# A nanobody against a Rhodocyclales response regulator

The target is a two-component system response regulator from Rhodocyclales, or possibly one domain of it.

Target sequence: MSQTKTLTTERGTPLRLLVVVPEQEGESAVERHLARTAAPGCEVIGRAFTETQALHRYFQCVPDVVILDCAVVPEEPARLVGLLKRMAPGSCIIALVGAADSVAACAARALGADAVGLLDDLSGLLDKLAAADTV

Starting nanobody, numbered sequentially along the chain: QVKLEESGGGLVQAGGSLRLSCAASGRTFVRLAMGWFRQTPGKERELVAAIRRLGNTTHYADSVKGRFTISRDNAKSTVYLQMNSLKPEDTAVYYCAAKDTITGEQYWGPGTQVTVSS

Predicted complex (target, then binder):
């Protein structure tokens, strides 16, 4: 039994992800990481490169989880967490930060992110959230 | 704190249908995993149906699969159990259960009796 199976313990619907990352050409590192580590258990259904795009895309596609790279707004890291939690209290947000003890990590936790970590932790964070989601 | 209240139980003939409702109070409904358990006297409480917070993925006990449907309405802070093709073996006290997926705290309703006559 693999921990990666907690997202799709039976062959059901994968988790629908909105990825919020700084704009760049091609796939982001987040998208590449997800394709390598979590592809059977999740599906990226939307991308956003700004807070405004992220808010619009959230309500447009209604994702299961938002993956936020806090570098999107480095001057006010994790602000989007607070905005989303106010507008959609049931949103589930993983905030990706550059270091576990950073200002961005502290801000993301304070603003209510459901999980905070580094990119390399992402598949584990998704598994942990899915495992906690059992009655 | 989350408070759960079940309704919709009662007496029904075999082959009939009932719909149970569970209203949750508190501000955290949208992050709850929800489920229905049932218990007959002298037996352990068993899971009947569950619905996750993420993806609204559902799970059913084999004995009710195809006959029962769990659903949730986040706007009304309510979870439902539609019970069709009821059998006398479905007679039990049905309990609504919730788990806060962030804190791990678990909550139970007081239960509602379902009696299926043959």
């Amino acid at each position: 039994m693999s921990q990666t199976k907690t997202l799709t313990t039976e062959r059901g619907t994968p988790l629908r992800l909105l990825v919020v990352v700084p704009e760049q050409e091609g796939e982001s590192a987040v998208e590449r990481h997800l394709a390598r580590t979590a592809a059977p258990g999740c599906e990226v259904i939307g991308r956003a490169f700004t807070e405004t795009q992220a808010l619009h895309r959230y309500f447009q596609c209604v994702p299961d989880v938002v993956i936020l790279d806090c570098a999107v707004v480095p001057e006010e890291p994790a602000r989007l967490v607070g905005l989303l939690k106010r507008m959609a209290p049931g949103s589930c947000i993983i905030a990706l930060v550059g270091a576990a003890d950073s200002v961005a990590a502290c801000a993301a936790r304070a603003l209510g992110a459901d999980a905070v970590g580094l990119l390399d932790d992402l598949s584990g964070l998704l598994d942990k959230l899915a495992a906690a989601d059992t009655v | 704190q989350v408070k759960l209240e079940e309704s919709g139980g009662g007496l029904v003939q075999a082959g009939g249908s009932l719909r149970l409702s569970c209203a949750a109070s508190g501000r955290t409904f949208v992050r709850l995993a929800m489920g229905w358990f049932r218990q007959t006297p002298g037996k352990e409480r068993e899971l009947v149906a569950a619905i996750r917070r993420l993806g609204n993925t559902t799970h059913y006990a084999d004995s009710v699969k195809g006959r029962f449907t769990i659903s949730r309405d986040n706007a009304k802070s309510t979870v439902y159990l539609q019970m069709n093709s009821l059998k006398p073996e479905d007679t039990a006290v049905y309990y609504c259960a919730a788990k806060d997926t962030i804190t791990g705290e678990q909550y139970w309703g007081p239960g509602t009796q379902v009696t299926v006559s043959s």

Every structure and binding effect here is a computed prediction, best read as an informed guess, and none has been measured.

## CDR2 and its neighbors

The first design puts threonine in place of the binder's Ala50, tyrosine in place of Leu54 and leucine in place of Thr101. Ala50 grazes the target's Val135, Leu54 rests against its Cys92 and Asp133, and Thr101 against its Ala132 and Asp133. If these swaps are introduced, the predicted verdict is impaired binding. No reliable arrangement of the complex emerges. All three side chains grow, so crowding is plausible, but none can be blamed individually. The starting sequence remains the working design.

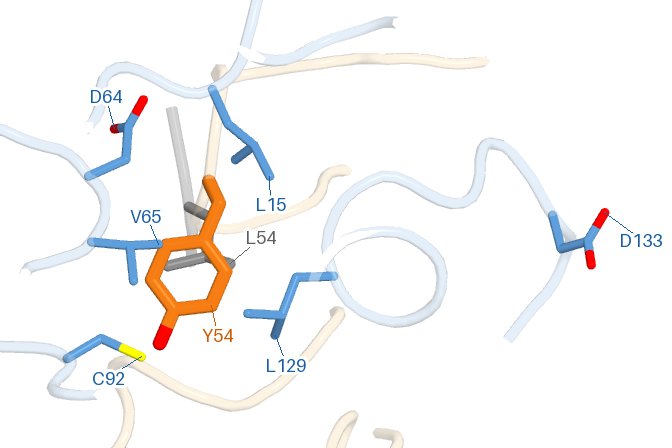
Tyrosine (orange) in place of Leu54 (gray), with target residues in blue, including Val65, Cys92 and Asp133. Only one of the repeated predictions is pictured each time, with dashes for its possible hydrogen bonds; the text counts only contacts that most of the models share.

Next comes serine in place of the binder's Gly35, a CDR1 residue just within reach of the target's Val135. With this swap, the predicted association seems to deteriorate sharply. The binder finds no convincing position, perhaps because there is no room here for a side chain.

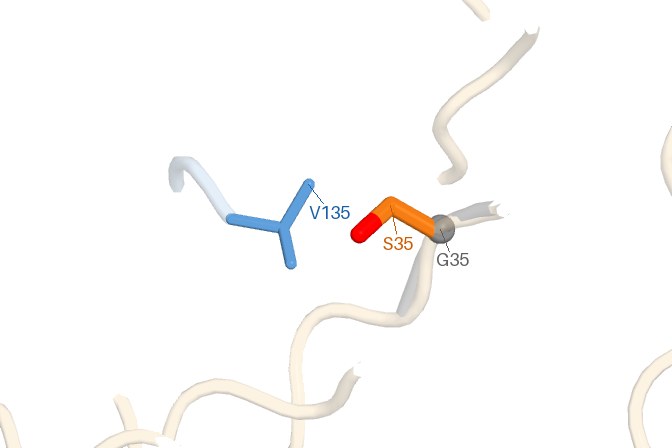
Serine in place of Gly35 near the target's Val135, with the variant overlaid on the earlier design's pose.

The binder's Arg52 lies against the target's Asp133 and hydrogen-bonds to the backbone of target residues Ala130 and Asp133. With lysine in place of Arg52, predicted binding is stronger than for the working design. Lysine stays against Asp133 but loses both hydrogen bonds, so the contacts do not explain the gain. Its slimmer tip may fit more easily while keeping a positive charge near the aspartate. Lys52 joins the working design.

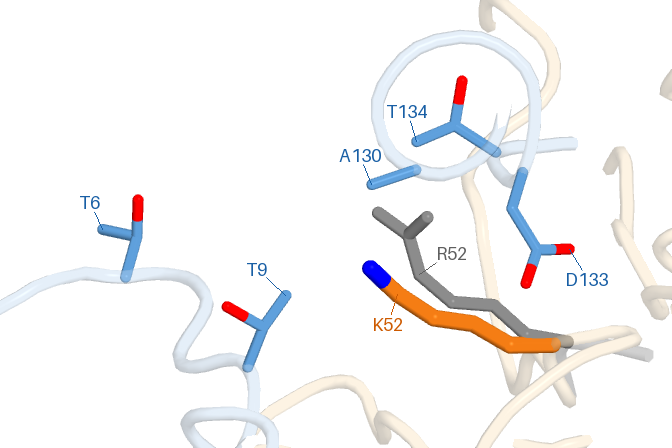
Lysine in place of Arg52, beside the target's Ala130, Asp133 and Thr134.

The same swap is made next door, with lysine in place of Arg53. This arginine forms a salt bridge with the target's Asp114, hydrogen-bonds to its Ser91 backbone and leans on its Cys92, despite the like charge of target Lys85 nearby. Its own backbone bonds to the target's Asp133. The variant's computed affinity falls far below that of the working design, and its placement becomes uncertain. Charge alone is apparently insufficient: arginine's flat, branched tip can engage several partners at once, which lysine does less well.

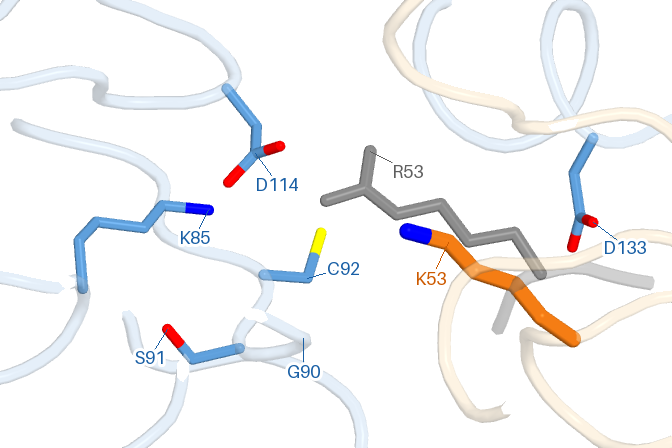
Lysine in place of Arg53, among the target's Lys85, Ser91, Cys92 and Asp114.

## Around the target's C-terminal residues

This design has phenylalanine in place of the binder's Leu32, arginine in place of Lys99 and leucine in place of Gln106. Leu32 has no lasting contact, Lys99 hydrogen-bonds to both backbone and side chain of the target's Thr134, and Gln106 brushes its Val135. The modeled complex suggests that these swaps greatly loosen binding. Arg99 keeps the backbone bond and lies against Thr134 and Val135, but loses the side-chain bond. Phe32 makes no regular contact, Leu106 skims the target's Met1 and Val135, and binder Leu47 now meets target Leu7. The lost bond may matter, though the three swaps cannot be separated.

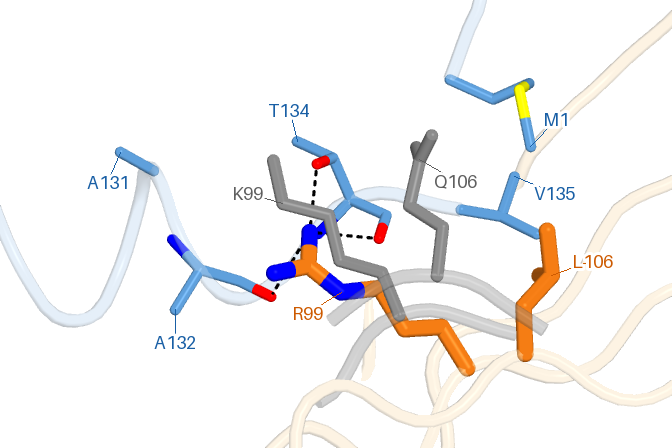
Arginine in place of Lys99 and leucine in place of Gln106, with the target's Met1, Thr134 and Val135.

The binder's Thr101, in CDR3, sits against the target's Ala132 and Asp133. If serine is introduced in place of Thr101, the expected result is a large impairment. Serine only grazes those residues, and a hydrogen bond gained between binder Arg53 and the target's Gly90 backbone does not compensate. Threonine's extra methyl group probably supplies the close fit.

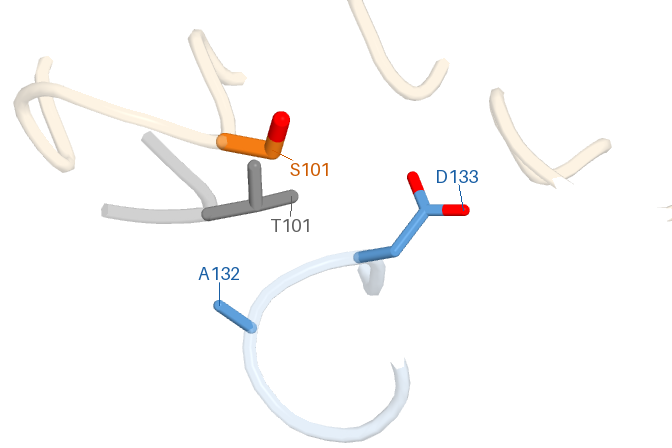
Serine in place of Thr101, next to the target's Ala132 and Asp133.

The next design has asparagine in place of the binder's Gly35, glutamate in place of Lys52 and aspartate in place of Thr58. Gly35 is marginally in touch with the target's Val135, Lys52 lies on its Asp133, and Thr58 has no consistent partner. With these swaps, the modeled association seems to deteriorate severely, and no dependable complex forms. Glutamate could repel Asp133, and asparagine could crowd a position where even serine fares badly, but neither effect is isolated.

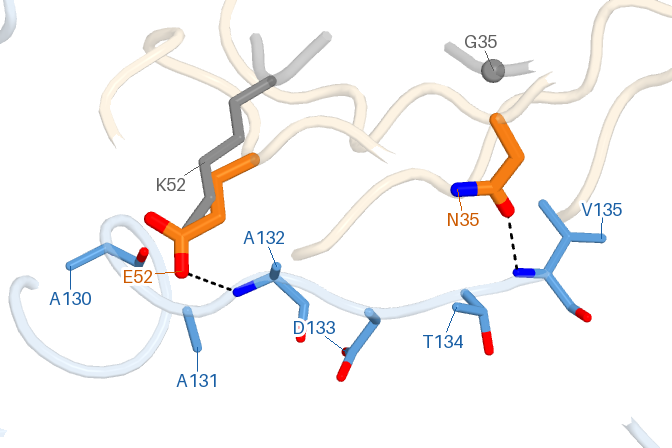
Glutamate in place of Lys52 and asparagine in place of Gly35, near the target's Asp133, Thr134 and Val135.

The binder's Met34 makes only glancing contact with the target's Val135. With leucine in place of Met34, binding is predicted to be stronger than for the working design. Leucine's contact is just as faint, so the interface offers no explanation. This side chain usually points into a nanobody's core, where leucine might support CDR1 better. Leu34 is carried forward alongside Lys52.

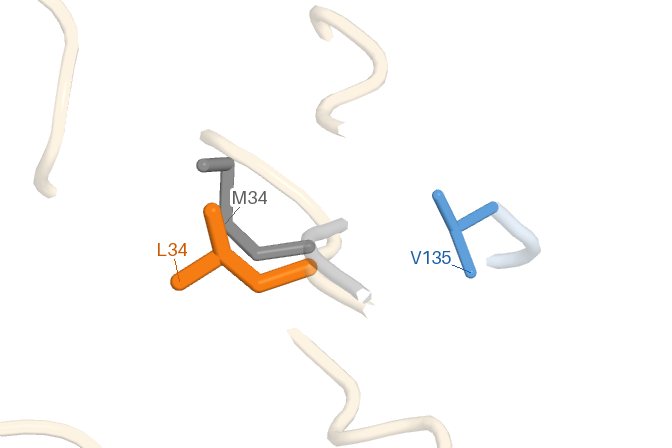
Leucine in place of Met34, with the target's Val135.

## Across the three binding loops

In CDR1, glycine goes in place of Val30, which rests on the target's Gly90. Predicted affinity drops steeply relative to the working design. The Gly90 contact disappears while others appear: binder Leu47 meets target Leu7, binder Leu54 meets target Val65, and binder Thr58 pairs backbones with target Glu10. Losing valine's small hydrophobic contact, or making the loop more flexible, may be costly in this particular sequence.

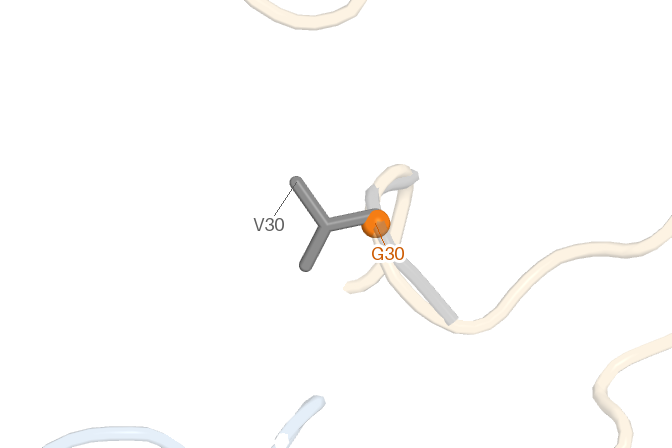
Glycine in place of Val30, with the old binder overlaid on the new pose and no target residue close enough to draw.

Another design combines serine in place of the binder's Arg53, leucine in place of Thr58 and glycine in place of Ala97. Arg53 holds the target's Asp114, Ser91 and Cys92, whereas Thr58 and Ala97 only skim its Glu10 and Val135, respectively. The modeled complex suggests much looser binding, with no trustworthy placement. Serine cannot replace arginine's salt bridge, making it a natural suspect, although the other swaps may contribute.

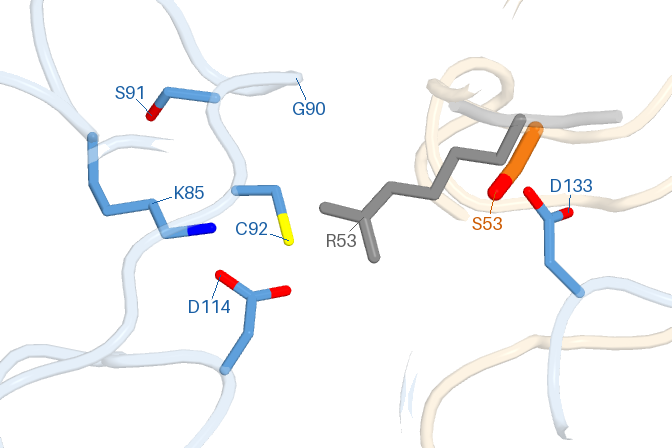
Serine in place of Arg53, overlaid on the earlier design's pose, with the target's Ser91, Cys92 and Asp114.

The binder's Thr57, in CDR2, lightly brushes the target's Gly12 and Thr13. If serine is introduced in place of Thr57, the predicted verdict is essentially no change. Serine keeps no regular contact, suggesting that those light touches contribute little. The working design retains threonine.

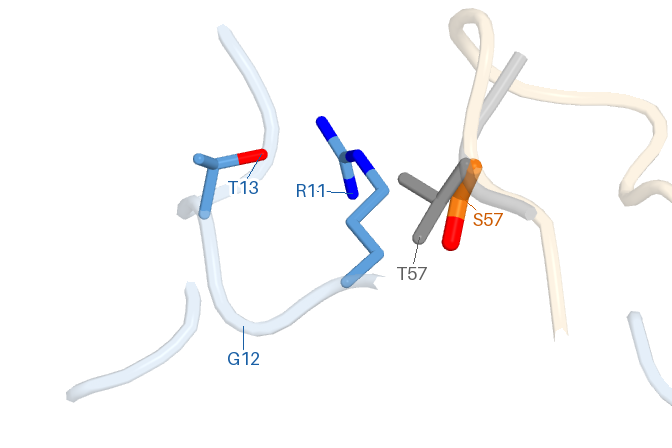
Serine in place of Thr57, near the target's Arg11, Gly12 and Thr13.

In CDR3, phenylalanine goes in place of Ile102, which lies against the target's Asp114. With this swap, the computed association seems to deteriorate markedly. Phenylalanine still reaches Asp114, but the binder shifts on the target. The larger ring may not fit in the original orientation, particularly beside the aspartate that binder Arg53 also uses.

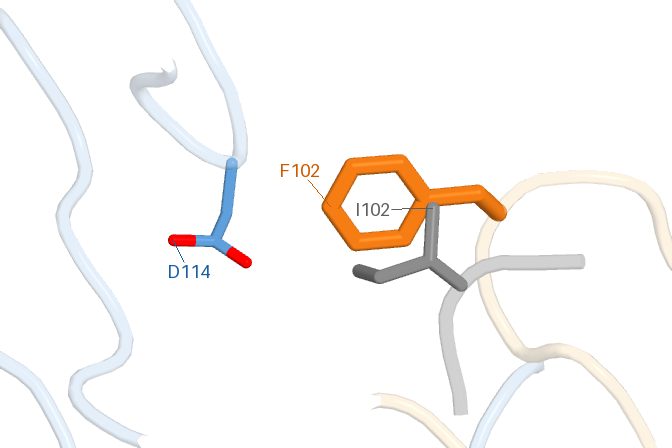
Phenylalanine in place of Ile102, beside the target's Asp114.

The binder's Thr28, in CDR1, has no lasting contact with the target. With aspartate in place of Thr28, predicted binding is about the same as for the working design. Aspartate finds no partner either, which probably explains why its charge is tolerated. The binder moves, its Lys99 gaining contact with target Ala132 and its Ala33 losing contact with target Val135. The swap is not kept.

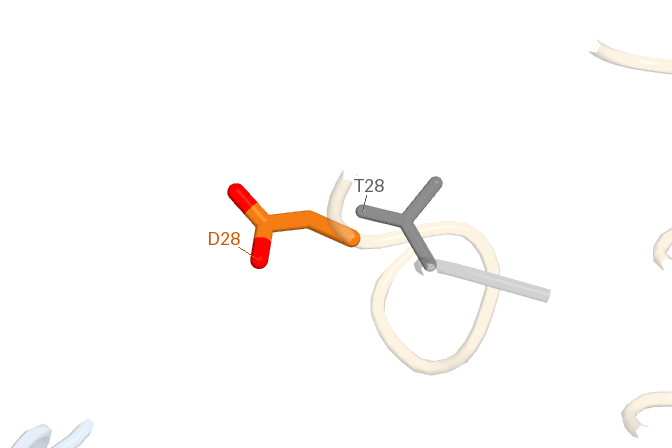
Aspartate in place of Thr28, with no target residue close enough to draw.

Now glycine in place of the binder's Val30 and serine in place of Thr57 are combined with alanine in place of Asn56. Val30 rests on the target's Gly90, Thr57 brushes its Gly12 and Thr13, and Asn56 has no regular partner. The variant's predicted affinity increases relative to the working design. Gly30 just reaches Gly90, Ser57 skims the target's Glu10 and Arg11, and Ala56 remains without a partner. Binder Lys99 gains a hydrogen bond to target Thr134.

On their own, Gly30 is predicted to be very harmful and Ser57 neutral, so a swap's effect evidently depends on its company. Smaller side chains may let the loops settle differently, but Ala56 has not been tested alone and cannot take the credit. All three enter the working design.

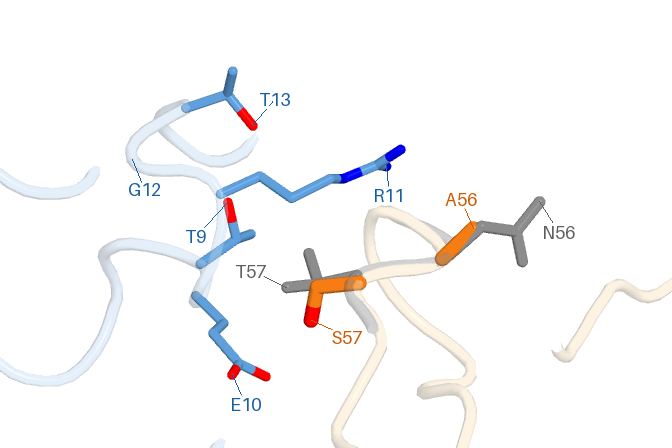
Serine in place of Thr57 and alanine in place of Asn56, near the target's Glu10, Arg11, Gly12 and Thr13.

## CDR2 against the target's strands

The binder's Leu54 now nestles against the target's strand residues Val65 and Cys92, while its backbone hydrogen-bonds to target Asp133. The modeled complex suggests that glutamine in place of Leu54 greatly loosens binding. The binder has no well-defined position, probably because a polar amide is a poor partner for this hydrophobic patch.

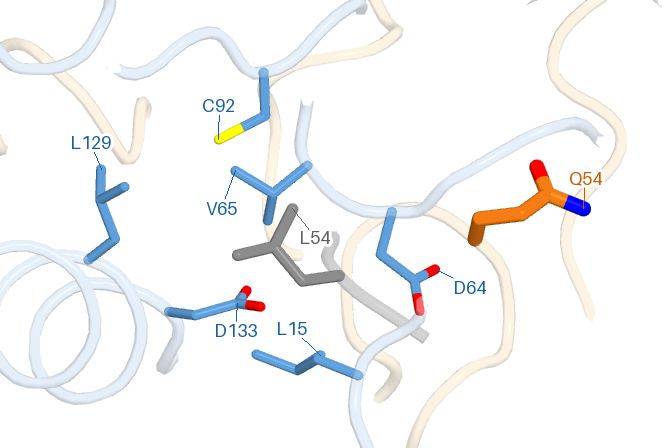
Glutamine in place of Leu54, overlaid on the earlier design's pose, with the target's Val65, Cys92 and Asp133.

Phenylalanine in place of Leu54 presents a larger hydrophobic group to the same Val65 and Cys92. If it is introduced, the predicted verdict is a severe impairment. The ring keeps those contacts and the backbone bond, and also presses against the target's Leu15, Asp64 and Asp133. Touching more residues need not mean fitting better, and the ring may be too bulky.

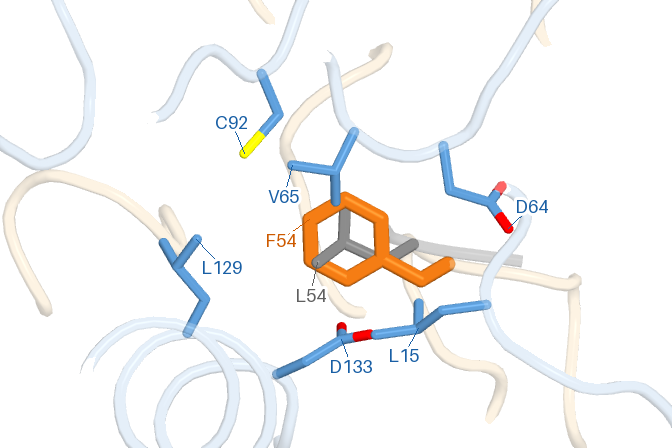
Phenylalanine in place of Leu54, among the target's Leu15, Asp64, Val65, Cys92 and Asp133.

Asparagine in place of Leu54 offers that patch a polar side chain of roughly leucine's shape. With this swap, the predicted association seems to deteriorate greatly, and the complex cannot be modeled with any assurance. Taken together, the swaps here suggest that both leucine's size and its nonpolar character matter, and the working design keeps it.

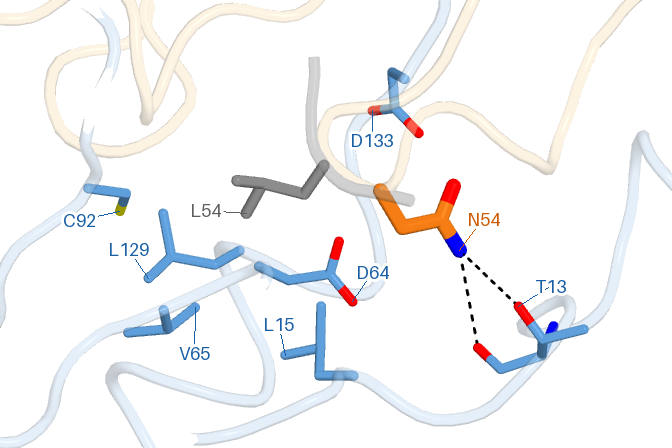
Asparagine in place of Leu54, with the target's Leu15, Val65, Cys92 and Asp133.

## The interface as a whole

The best design carries Gly30, Leu34, Lys52, Ala56 and Ser57. It is predicted to bind far better than the starting nanobody, and its interface is modeled with confidence.

Final sequence: QVKLEESGGGLVQAGGSLRLSCAASGRTFGRLALGWFRQTPGKERELVAAIKRLGASTHYADSVKGRFTISRDNAKSTVYLQMNSLKPEDTAVYYCAAKDTITGEQYWGPGTQVTVSS

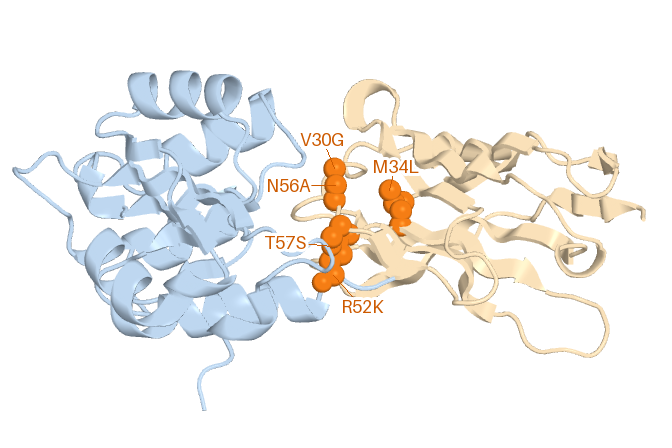
The whole final complex, with the target pale blue, the binder pale orange and side chains that differ from the start shown as orange spheres.

The predictions favor a binder whose CDR2 carries much of the interface. They favor arginine at 53 to reach the target's Asp114 and the backbone of its Gly90 and Ser91, leucine at 54 against its Val65 and Cys92, and lysine at 52 beside its Asp133. Backbone hydrogen bonds add support, from binder positions 53 and 54 to target Asp133, from Gly55 to target Asp64, and from His59 to target Glu10.

Around the target's C-terminal residues, the favored binder has Lys99 bonding to Thr134, threonine at 101 against Ala132 and Asp133, and Ala33 and Phe37 against Val135, with glycine at 35 leaving room. A compact isoleucine at 102 suits the spot beside target Asp114. Leucine is preferred at 34, while glycine at 30 is favored only in combination with Ala56 and Ser57.

The predictions argue against replacing the binder's Arg53, even with lysine, against polar or aromatic residues at 54, and against adding a side chain at 35, trimming 101 or putting a ring at 102. They favor keeping these closely fitted contacts intact and making modest swaps around them.